Client: The target is a bacterial cyclic nucleotide-binding domain-containing protein, and the binder is a small 80-residue protein. Here are both chains.
Target sequence: MNSINSLNSIKCACCDARSEDIRQAFSFLSAAETEELCSYLELREWPADAVVFKEGVSADDYVGFLIEGKLVVKNKTEYWDKNIIIAILEKGAMVGEGAFLDSGPRSNDVIAVEPSRLLTLSVRKMEELIAKNPTLAIKILKRMLYIMNKRLRKAGERISELL
Starting binder sequence: RRRIVALIYKGPNKFGLILEDGEIDDDEPFTFDDLREMAIEYGYNDDDDDGEDLLDVINEMIRKLSKRELRRRRRRVRRR

Predicted complex (target, then binder):
């Protein structure tokens, strides 16, 4: 018998992270809600300069919540053939929501500026959460919508500045 | 004379500048903390969730200030 279950129960996603970093990332949830959510999450780590998401790759579908480190989102400009920074993400930030929502390829390269840790939620785990606690799933989706709306509004402001 | 247009990632905790003609200025790269502290002085609201507004403030700052002024501000924030 494989002991995968005992390994998972020893190494929970939130147990290796500081409680203050967890609270910052999930400030929109109660402590009890955060504890329940953690059983659906996976902790992933990258060293400095590592590629967290590679543009065009469709191998993964998780959304991440940054609990340590800093990420930059890069986009290649055609004009100078250079990758410019289009977003800087700090602790508490959500990243990778596009592929999570539409099952499409990653939209941009995302790079760890320094050693970074994400709590990640896969589509499959979200489906499990919806089945077991739809109220909590709705809170997470509402938070994602809030963040996406904020990002869309900012993109619109940037376009207006070009005109 | 040449305006700064964007920030470029140069490696772990190293950020350079792109000028309007495409030239990269990375002789003395900024650190993330440099940029964050300079942005706060410039007007970045520290109660921003997860840094969503940080890059916008940095971009406004680097596009409005000269390279000389940016270096002066970097020196000031490093003294703290």
């Amino acid at each position: 018998m494989n002991s995968i279950n005992s390994l998972n129960s020893i190494k929970c996603a939130c147990c290796d992270a500081r409680s203050e970093d967890i609270r910052q990332a999930f400030s929109f949830l109660s402590a009890a809600e955060t504890e329940e959510l953690c059983s659906y999450l996976e902790l992933r780590e990258w060293p400095a300069d590592a590629v967290v998401f590679k543009e065009g790759v469709s191998a993964d579908d998780y959304v991440g919540f940054l609990i340590e480190g800093k990420l930059v989102v890069k986009n290649k400009t055609e004009y100078w053939d250079k990758n410019i920074i289009i977003a800087i993400l700090e602790k508490g930030a959500m990243v990778g929501e596009g592929a999570f929502l539409d099952s499409g390829p990653r939209s941009n390269d995302v790079i760890a500026v320094e050693p970074s840790r994400l709590l990640t939620l896969s589509v499959r785990k979200m489906e499990e959460l919806i089945a077991k606690n739809p109220t909590l799933a709705i809170k997470i989706l509402k938070r994602m919508l809030y963040i996406m709306n904020k990002r869309l509004r900012k993109a619109g402001e940037r376009i207006s500045e070009l005109l | 004379r040449r305006r700064i247009v964007a920030l470029i990632y140069k490696g772990p905790n190293k950020f350079g500048l792109i000028l309007e003609d495409g030239e990269i200025d990375d002789d003395e790269p900024f650190t993330f903390d440099d940029l964050r502290e300079m942005a706060i002085e410039y007007g970045y609201n520290d109660d921003d969730d997860d840094g969503e507004d940080l890059l916008d403030v940095i971009n406004e700052m680097i596009r409005k200030l000269s390279k000389r002024e940016l270096r002066r501000r970097r020196r000031r924030v490093r003294r703290r």
How does the starting design sit on the target?

Consultant: It lies across a face made of strands, loops and one helix. The binder's first strand runs beside the target's strand around I84 to I86: L7 pairs with I85 through the backbone, while V5 rests on W80 and Y9 reaches D49, V72, I85, I111 and V113. F15 and I18 on the second strand add greasy surface. In the binder's first helix, F32 covers K70, I88 and E90, and R36 forms a salt bridge with E90. A loop and second helix, rich in acidic residues, face the target's basic helix, where K150, R151, K154 and R158 sit. These structures are computed, not measured, and so are the outcomes: each predicted gain or loss reflects how a structure prediction model rates that variant's interface. Whether any of these designs really binds is unknown.

Client: Start at the binder's tail. What does R to M at position 1 do?

Consultant: That swap is predicted to be tolerated, with no real change, so the parent sequence stays as it is. R1 has no steady contact with the target, and neither does M1. Exchanging a charged side chain for a greasy one probably matters little where neither meets the target.

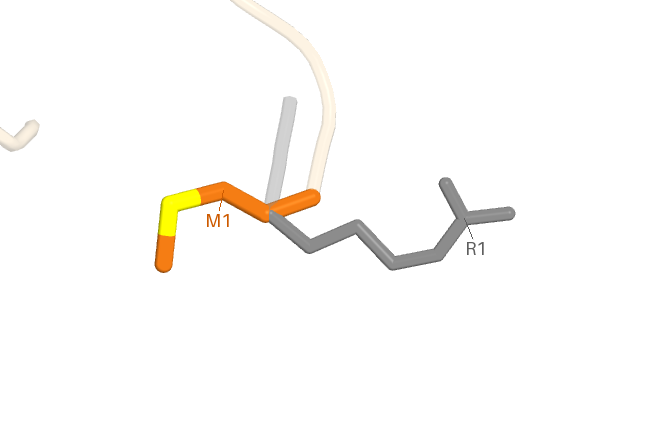
R to M at position 1, with the old side chain in gray and the new one in orange; no target residue, which would be blue, is close enough to be drawn. Dashes in these pictures mark polar contacts in a single prediction; the text goes by what most predictions agree on, which may be fewer bonds.

Client: Next, the loop before the second helix. D50 pairs with the target's E90 through the backbone and touches A93. What about D to T at position 50?

Consultant: The predicted effect is positive, and T50 joins the parent sequence. The backbone pairing with E90 survives, and T50 now touches G92 as well as A93. Elsewhere, the binder's I18 gains contact with the target's K82. A likely reason is charge: T removes a negative side chain from the neighborhood of the target's own acidic E90.

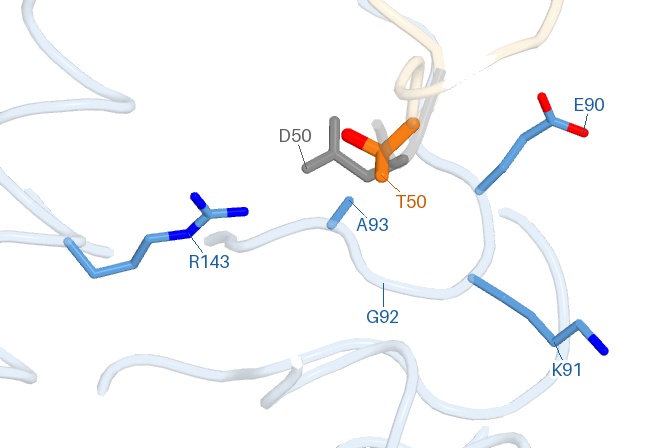
D to T at position 50, beside the target's E90, K91, G92, A93 and R143.

Client: With T50 in place, consider the first strand. Y9 bonds to the target's D49 and lies against V72, I85, I111 and V113. Could L do that job, as Y to L at position 9?

Consultant: It is predicted to be strongly damaging, so Y9 stays. L9 keeps only I111. The disturbance spreads, too: the binder's N13 and T50 lose their backbone bonds to V113 and E90, although the binder's D49 gains a salt bridge with R143. L is smaller than Y and has no polar group, which plausibly leaves this patch poorly covered.

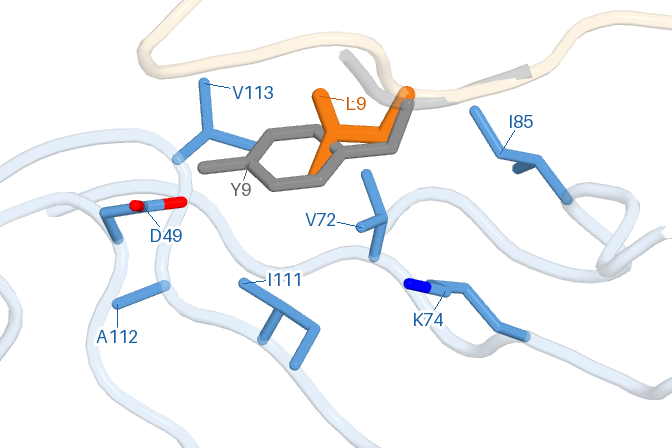
Y to L at position 9, near the target's D49, V72, K74, I85, I111, A112 and V113.

Client: On the second helix, D56 forms salt bridges with K154 and R158. What if the charge goes, with D to A at position 56?

Consultant: The predicted effect is negative, and the candidate is dropped. A56 still touches K154, but both salt bridges disappear. The binder's R63 picks up a salt bridge with the target's E161, which evidently doesn't make up the difference. Losing a negative charge opposite two basic residues is the probable cause.

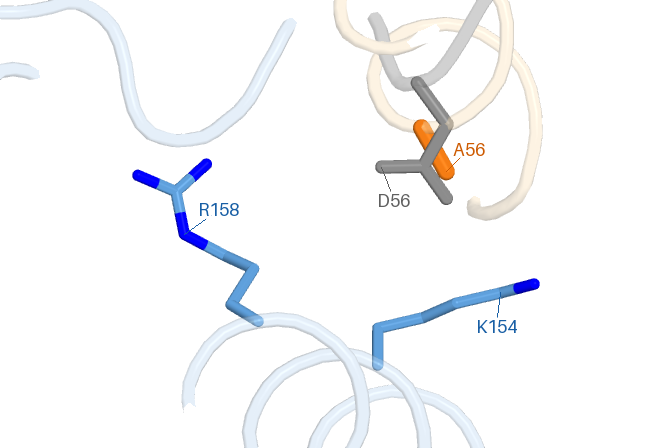
D to A at position 56, facing the target's K154 and R158.

Client: One turn further along that helix, I58 only just reaches the target's I88. Would a longer side chain help, say I to M at position 58?

Consultant: No, this swap is predicted to be highly damaging, and the parent sequence keeps I58. M58 does settle against I88, yet the binder's L7 loses its side-chain contact with I85, and T50 loses its backbone bond to E90. New polar contacts to K150 don't rescue the prediction. Perhaps the longer side chain fits poorly here, but the contacts don't prove it.

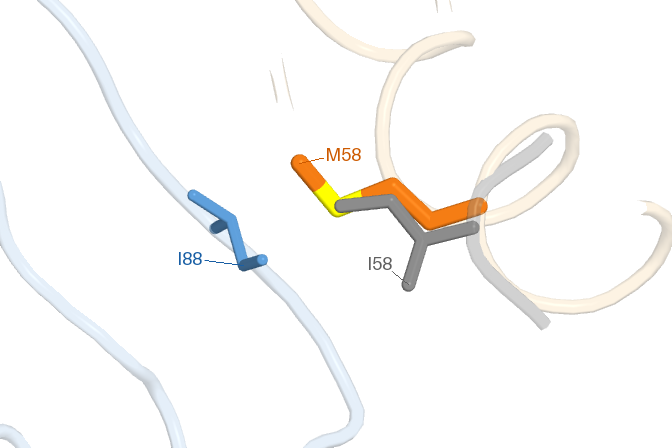
I to M at position 58, close to the target's I88.

Client: F15 on the second strand covers V72, I85 and V113. What does F to E at position 15 do?

Consultant: Here the predicted effect is strongly negative, and F15 remains. E15 makes no steady contact with the target. The binder's F32 shifts towards V72 and I85 but gives up E90, and N13 loses its backbone pairing with V113. A charged side chain is an unlikely match for a patch this greasy.

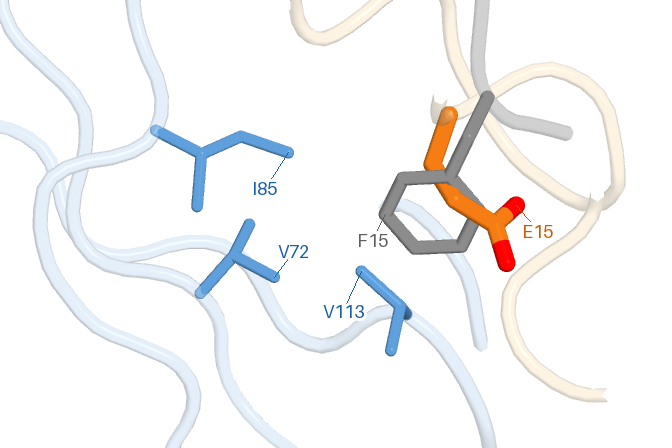
F to E at position 15, by the target's V72, I85 and V113.

Client: L7 sits in the middle of the strand pairing, with its side chain on I85. Is L to Q at position 7 any gentler, being polar but uncharged?

Consultant: It is still predicted to be damaging, though less severely than the E15 candidate, so L7 is kept. Q7 retains both the backbone pairing and the contact with I85. What changes lies around it: N13 loses its bond to V113 and L55 lets go of I85, while I8 and L54 gain contacts with I84 and I88. Polarity in a greasy setting may be the cost.

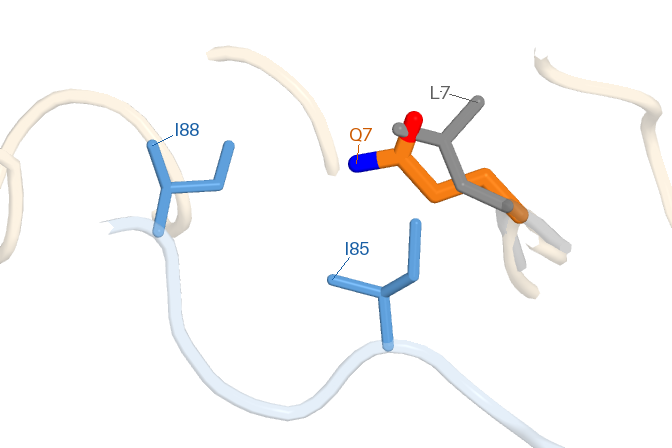
L to Q at position 7, with the target's I85 and I88.

Client: At the edge of the interface, E20 is in a loop just within reach of W80. What about E to D at position 20?

Consultant: That one is predicted to be tolerated, leaving the parent sequence unchanged. D20's backbone forms a hydrogen bond to W80, but the prediction barely moves. The swap keeps the negative charge and only shortens the side chain, so a small effect is unsurprising.

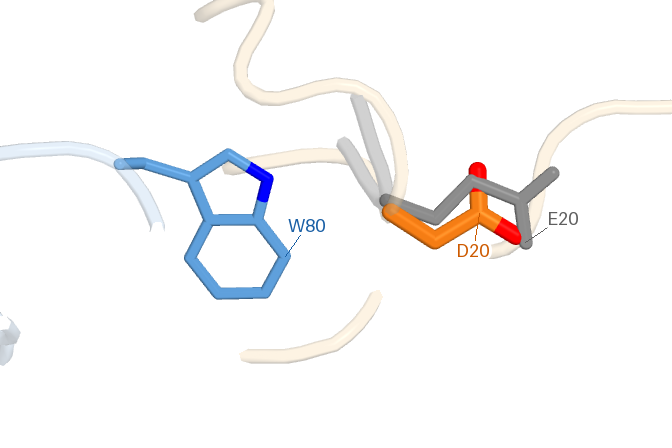
E to D at position 20, near the target's W80.

Client: Back to position 56, where A lacks D's charge. Try something large instead: D to W?

Consultant: W is predicted to be tolerated, about level with D, so D56 stays in the parent sequence. The salt bridges go, but W56 lies against both K154 and R158, and the neighboring D53 also touches K154. A broad aromatic surface can plausibly stand in for the charge, where small A cannot.

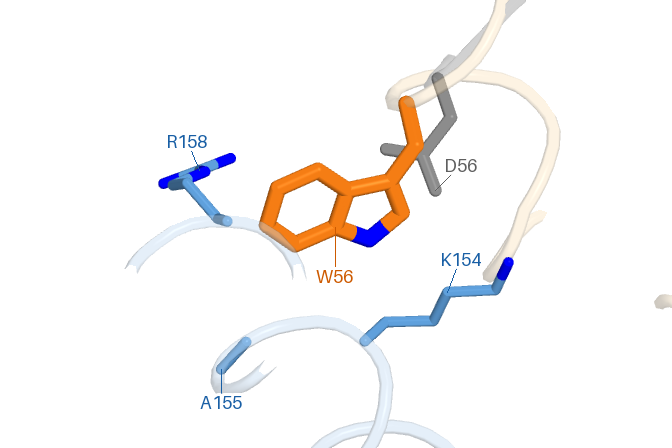
D to W at position 56, over the target's K154, A155 and R158.

Client: N13, in the loop between the binder's first two strands, pairs with V113 through its backbone. Since V113 is greasy, what about N to I at position 13?

Consultant: The candidate is predicted to be severely damaging and isn't carried forward. I13 hardly reaches V113, and the backbone pairing is gone. I18 trades K82 for I84 along the way. A bulky greasy side chain may suit this loop less well than polar N.

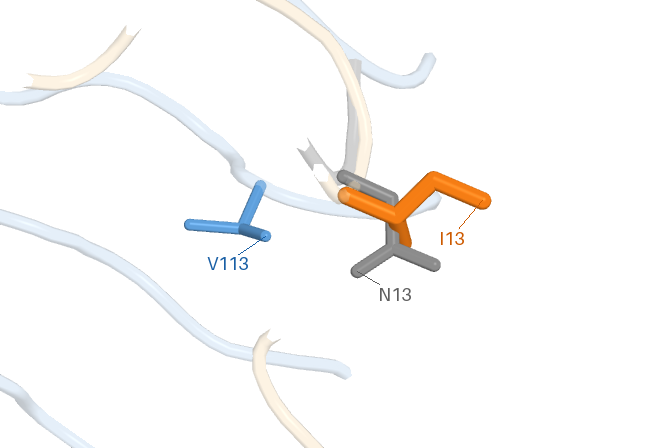
N to I at position 13, beside the target's V113.

Client: M fails at position 58. Does trimming work better, with I to A?

Consultant: The predicted effect is negative again, though milder than with M, and I58 holds its place. A58 has no steady contact with the target, while I18 gains I84. Because I58 itself barely meets I88, lost contact explains little; a side chain of intermediate size may simply fit best.

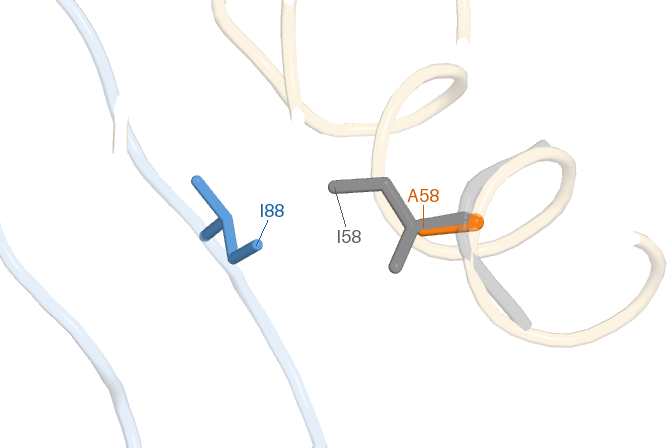
I to A at position 58, near the target's I88.

Client: In the acidic loop, E52 lies along R151 and K154 and forms a salt bridge with R151. Does E to Q at position 52, nearly the same size but neutral, hold on?

Consultant: It is predicted to be damaging, so E52 stays. Q52 keeps no steady contact with the target, and nearby T50 loses its backbone bond to E90 and its touch on G92. The missing negative charge is the likeliest reason, given the basic residues opposite.

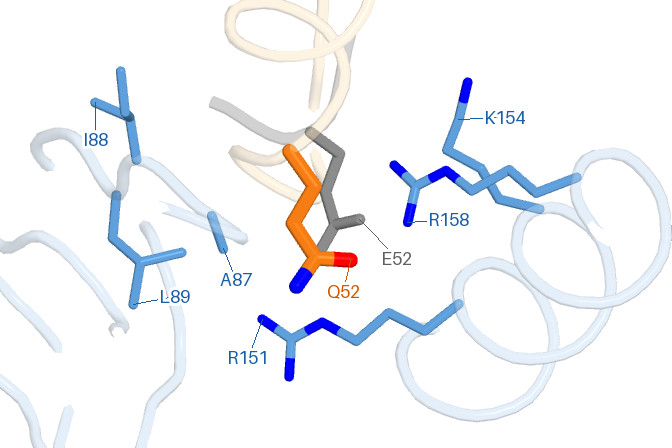
E to Q at position 52, among the target's A87, I88, L89, R151, K154 and R158.

Client: And the same kind of neutral exchange at position 56, D to Q?

Consultant: Strongly damaging, according to the predictions, and worse than A at the same site. Q56 makes hydrogen bonds to K154 and E157, but T50 loses E90, G92 and A93, keeping only a new bond to K150. Q brings neither D's charge nor W's broad surface, which may be why it fares poorly. D56 remains.

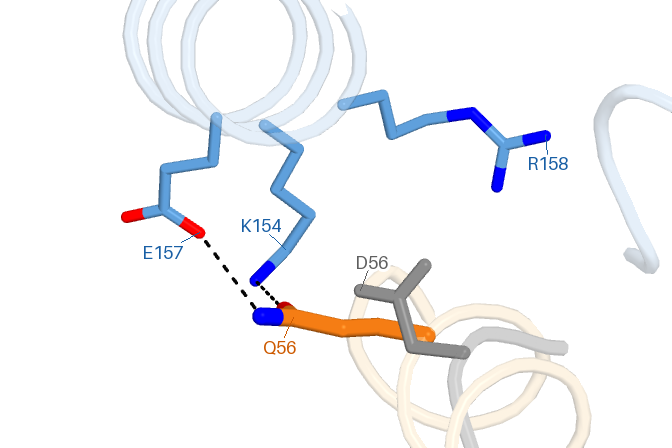
D to Q at position 56, with the target's K154, E157 and R158.

Client: Position 13 once more. Is the slimmer N to V easier to accommodate than I?

Consultant: Somewhat, but it is still predicted to be damaging, and N13 is retained. V13 has no steady contact, and the backbone pairing with V113 is lost just as with I13. Both greasy side chains do worse than N, which again hints that this loop favors a polar residue.

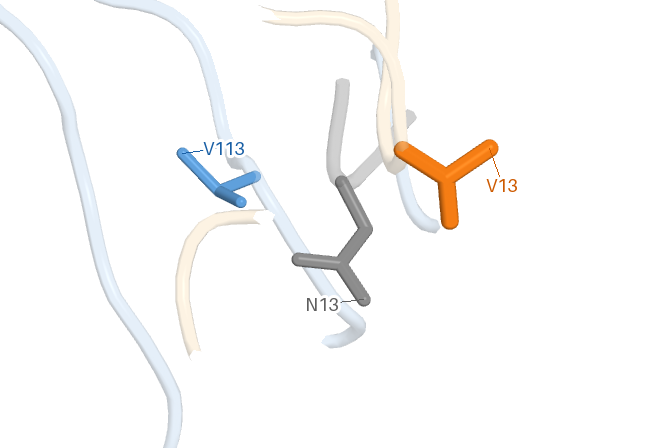
N to V at position 13, beside the target's V113.

Client: Now the first helix, where F32 covers K70, I88 and E90. What does F to Y at position 32 do?

Consultant: This swap is predicted to be advantageous, and Y32 enters the parent sequence. The ring still lies on K70 and I88, reaches V72 and V113 too, and adds a hydrogen bond to E90. Y9 shifts in response: it gives up D49, V72 and V113 but pairs with N83 through the backbone. I8 and I18 both gain I84. Y probably helps by keeping F's aromatic bulk while adding a polar group near E90.

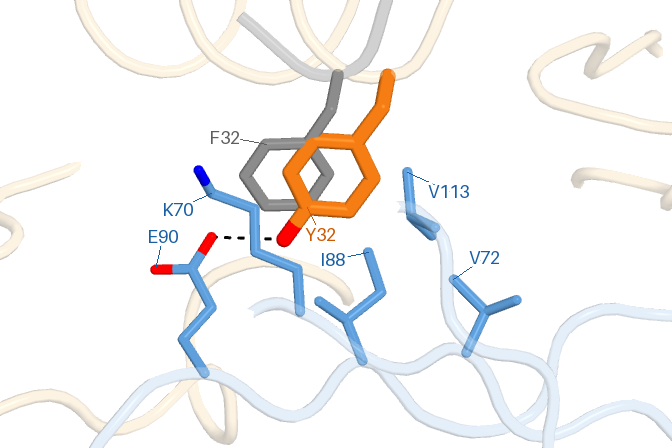
F to Y at position 32, among the target's K70, V72, I88, E90 and V113.

Client: So which design comes out best overall, and what does this target want from a binder?

Consultant: The best is the starting design with T50 and Y32 together, and it is predicted to be far better than the start.
Final binder sequence: RRRIVALIYKGPNKFGLILEDGEIDDDEPFTYDDLREMAIEYGYNDDDDTGEDLLDVINEMIRKLSKRELRRRRRRVRRR

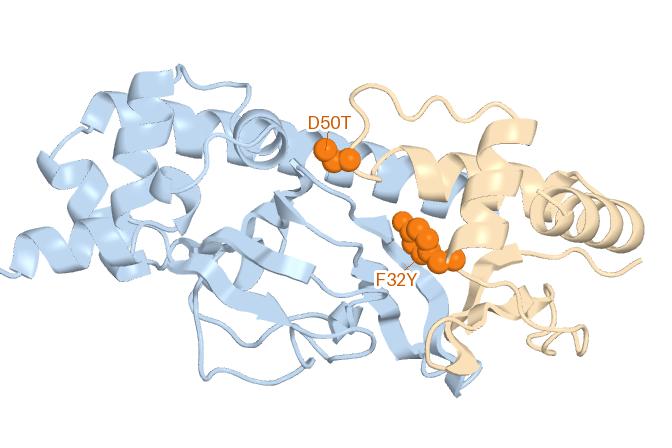
The whole final complex, with the target in pale blue, the binder in pale orange and the changed side chains, T50 and Y32, as orange spheres.

The predictions favor a greasy, strand-paired center. L at position 7 and F at position 15 serve the surface around V72 and I85, and polar or charged replacements there are expected to cost binding. Y suits position 9 better than L, though its partners shift in the final model. At position 32, an aromatic ring with a polar group suits a site that mixes greasy residues with E90.

Facing the basic helix, the predictions favor negative charge. E is preferred to Q at position 52, near R151 and K154. At position 56, D works and W is tolerated, so broad packing can apparently replace charge; A and Q are best avoided. Near E90 the preference reverses, and uncharged T beats D at position 50.

Two lessons carry more doubt. N at position 13 outdoes I and V, yet its pairing with V113 is absent from the final model, so that bond can't be the whole explanation. I at position 58 outdoes both M and A, for reasons the contacts don't settle. Positions 1 and 20 look forgiving for the single swap tried at each, so they offer little leverage on predicted binding.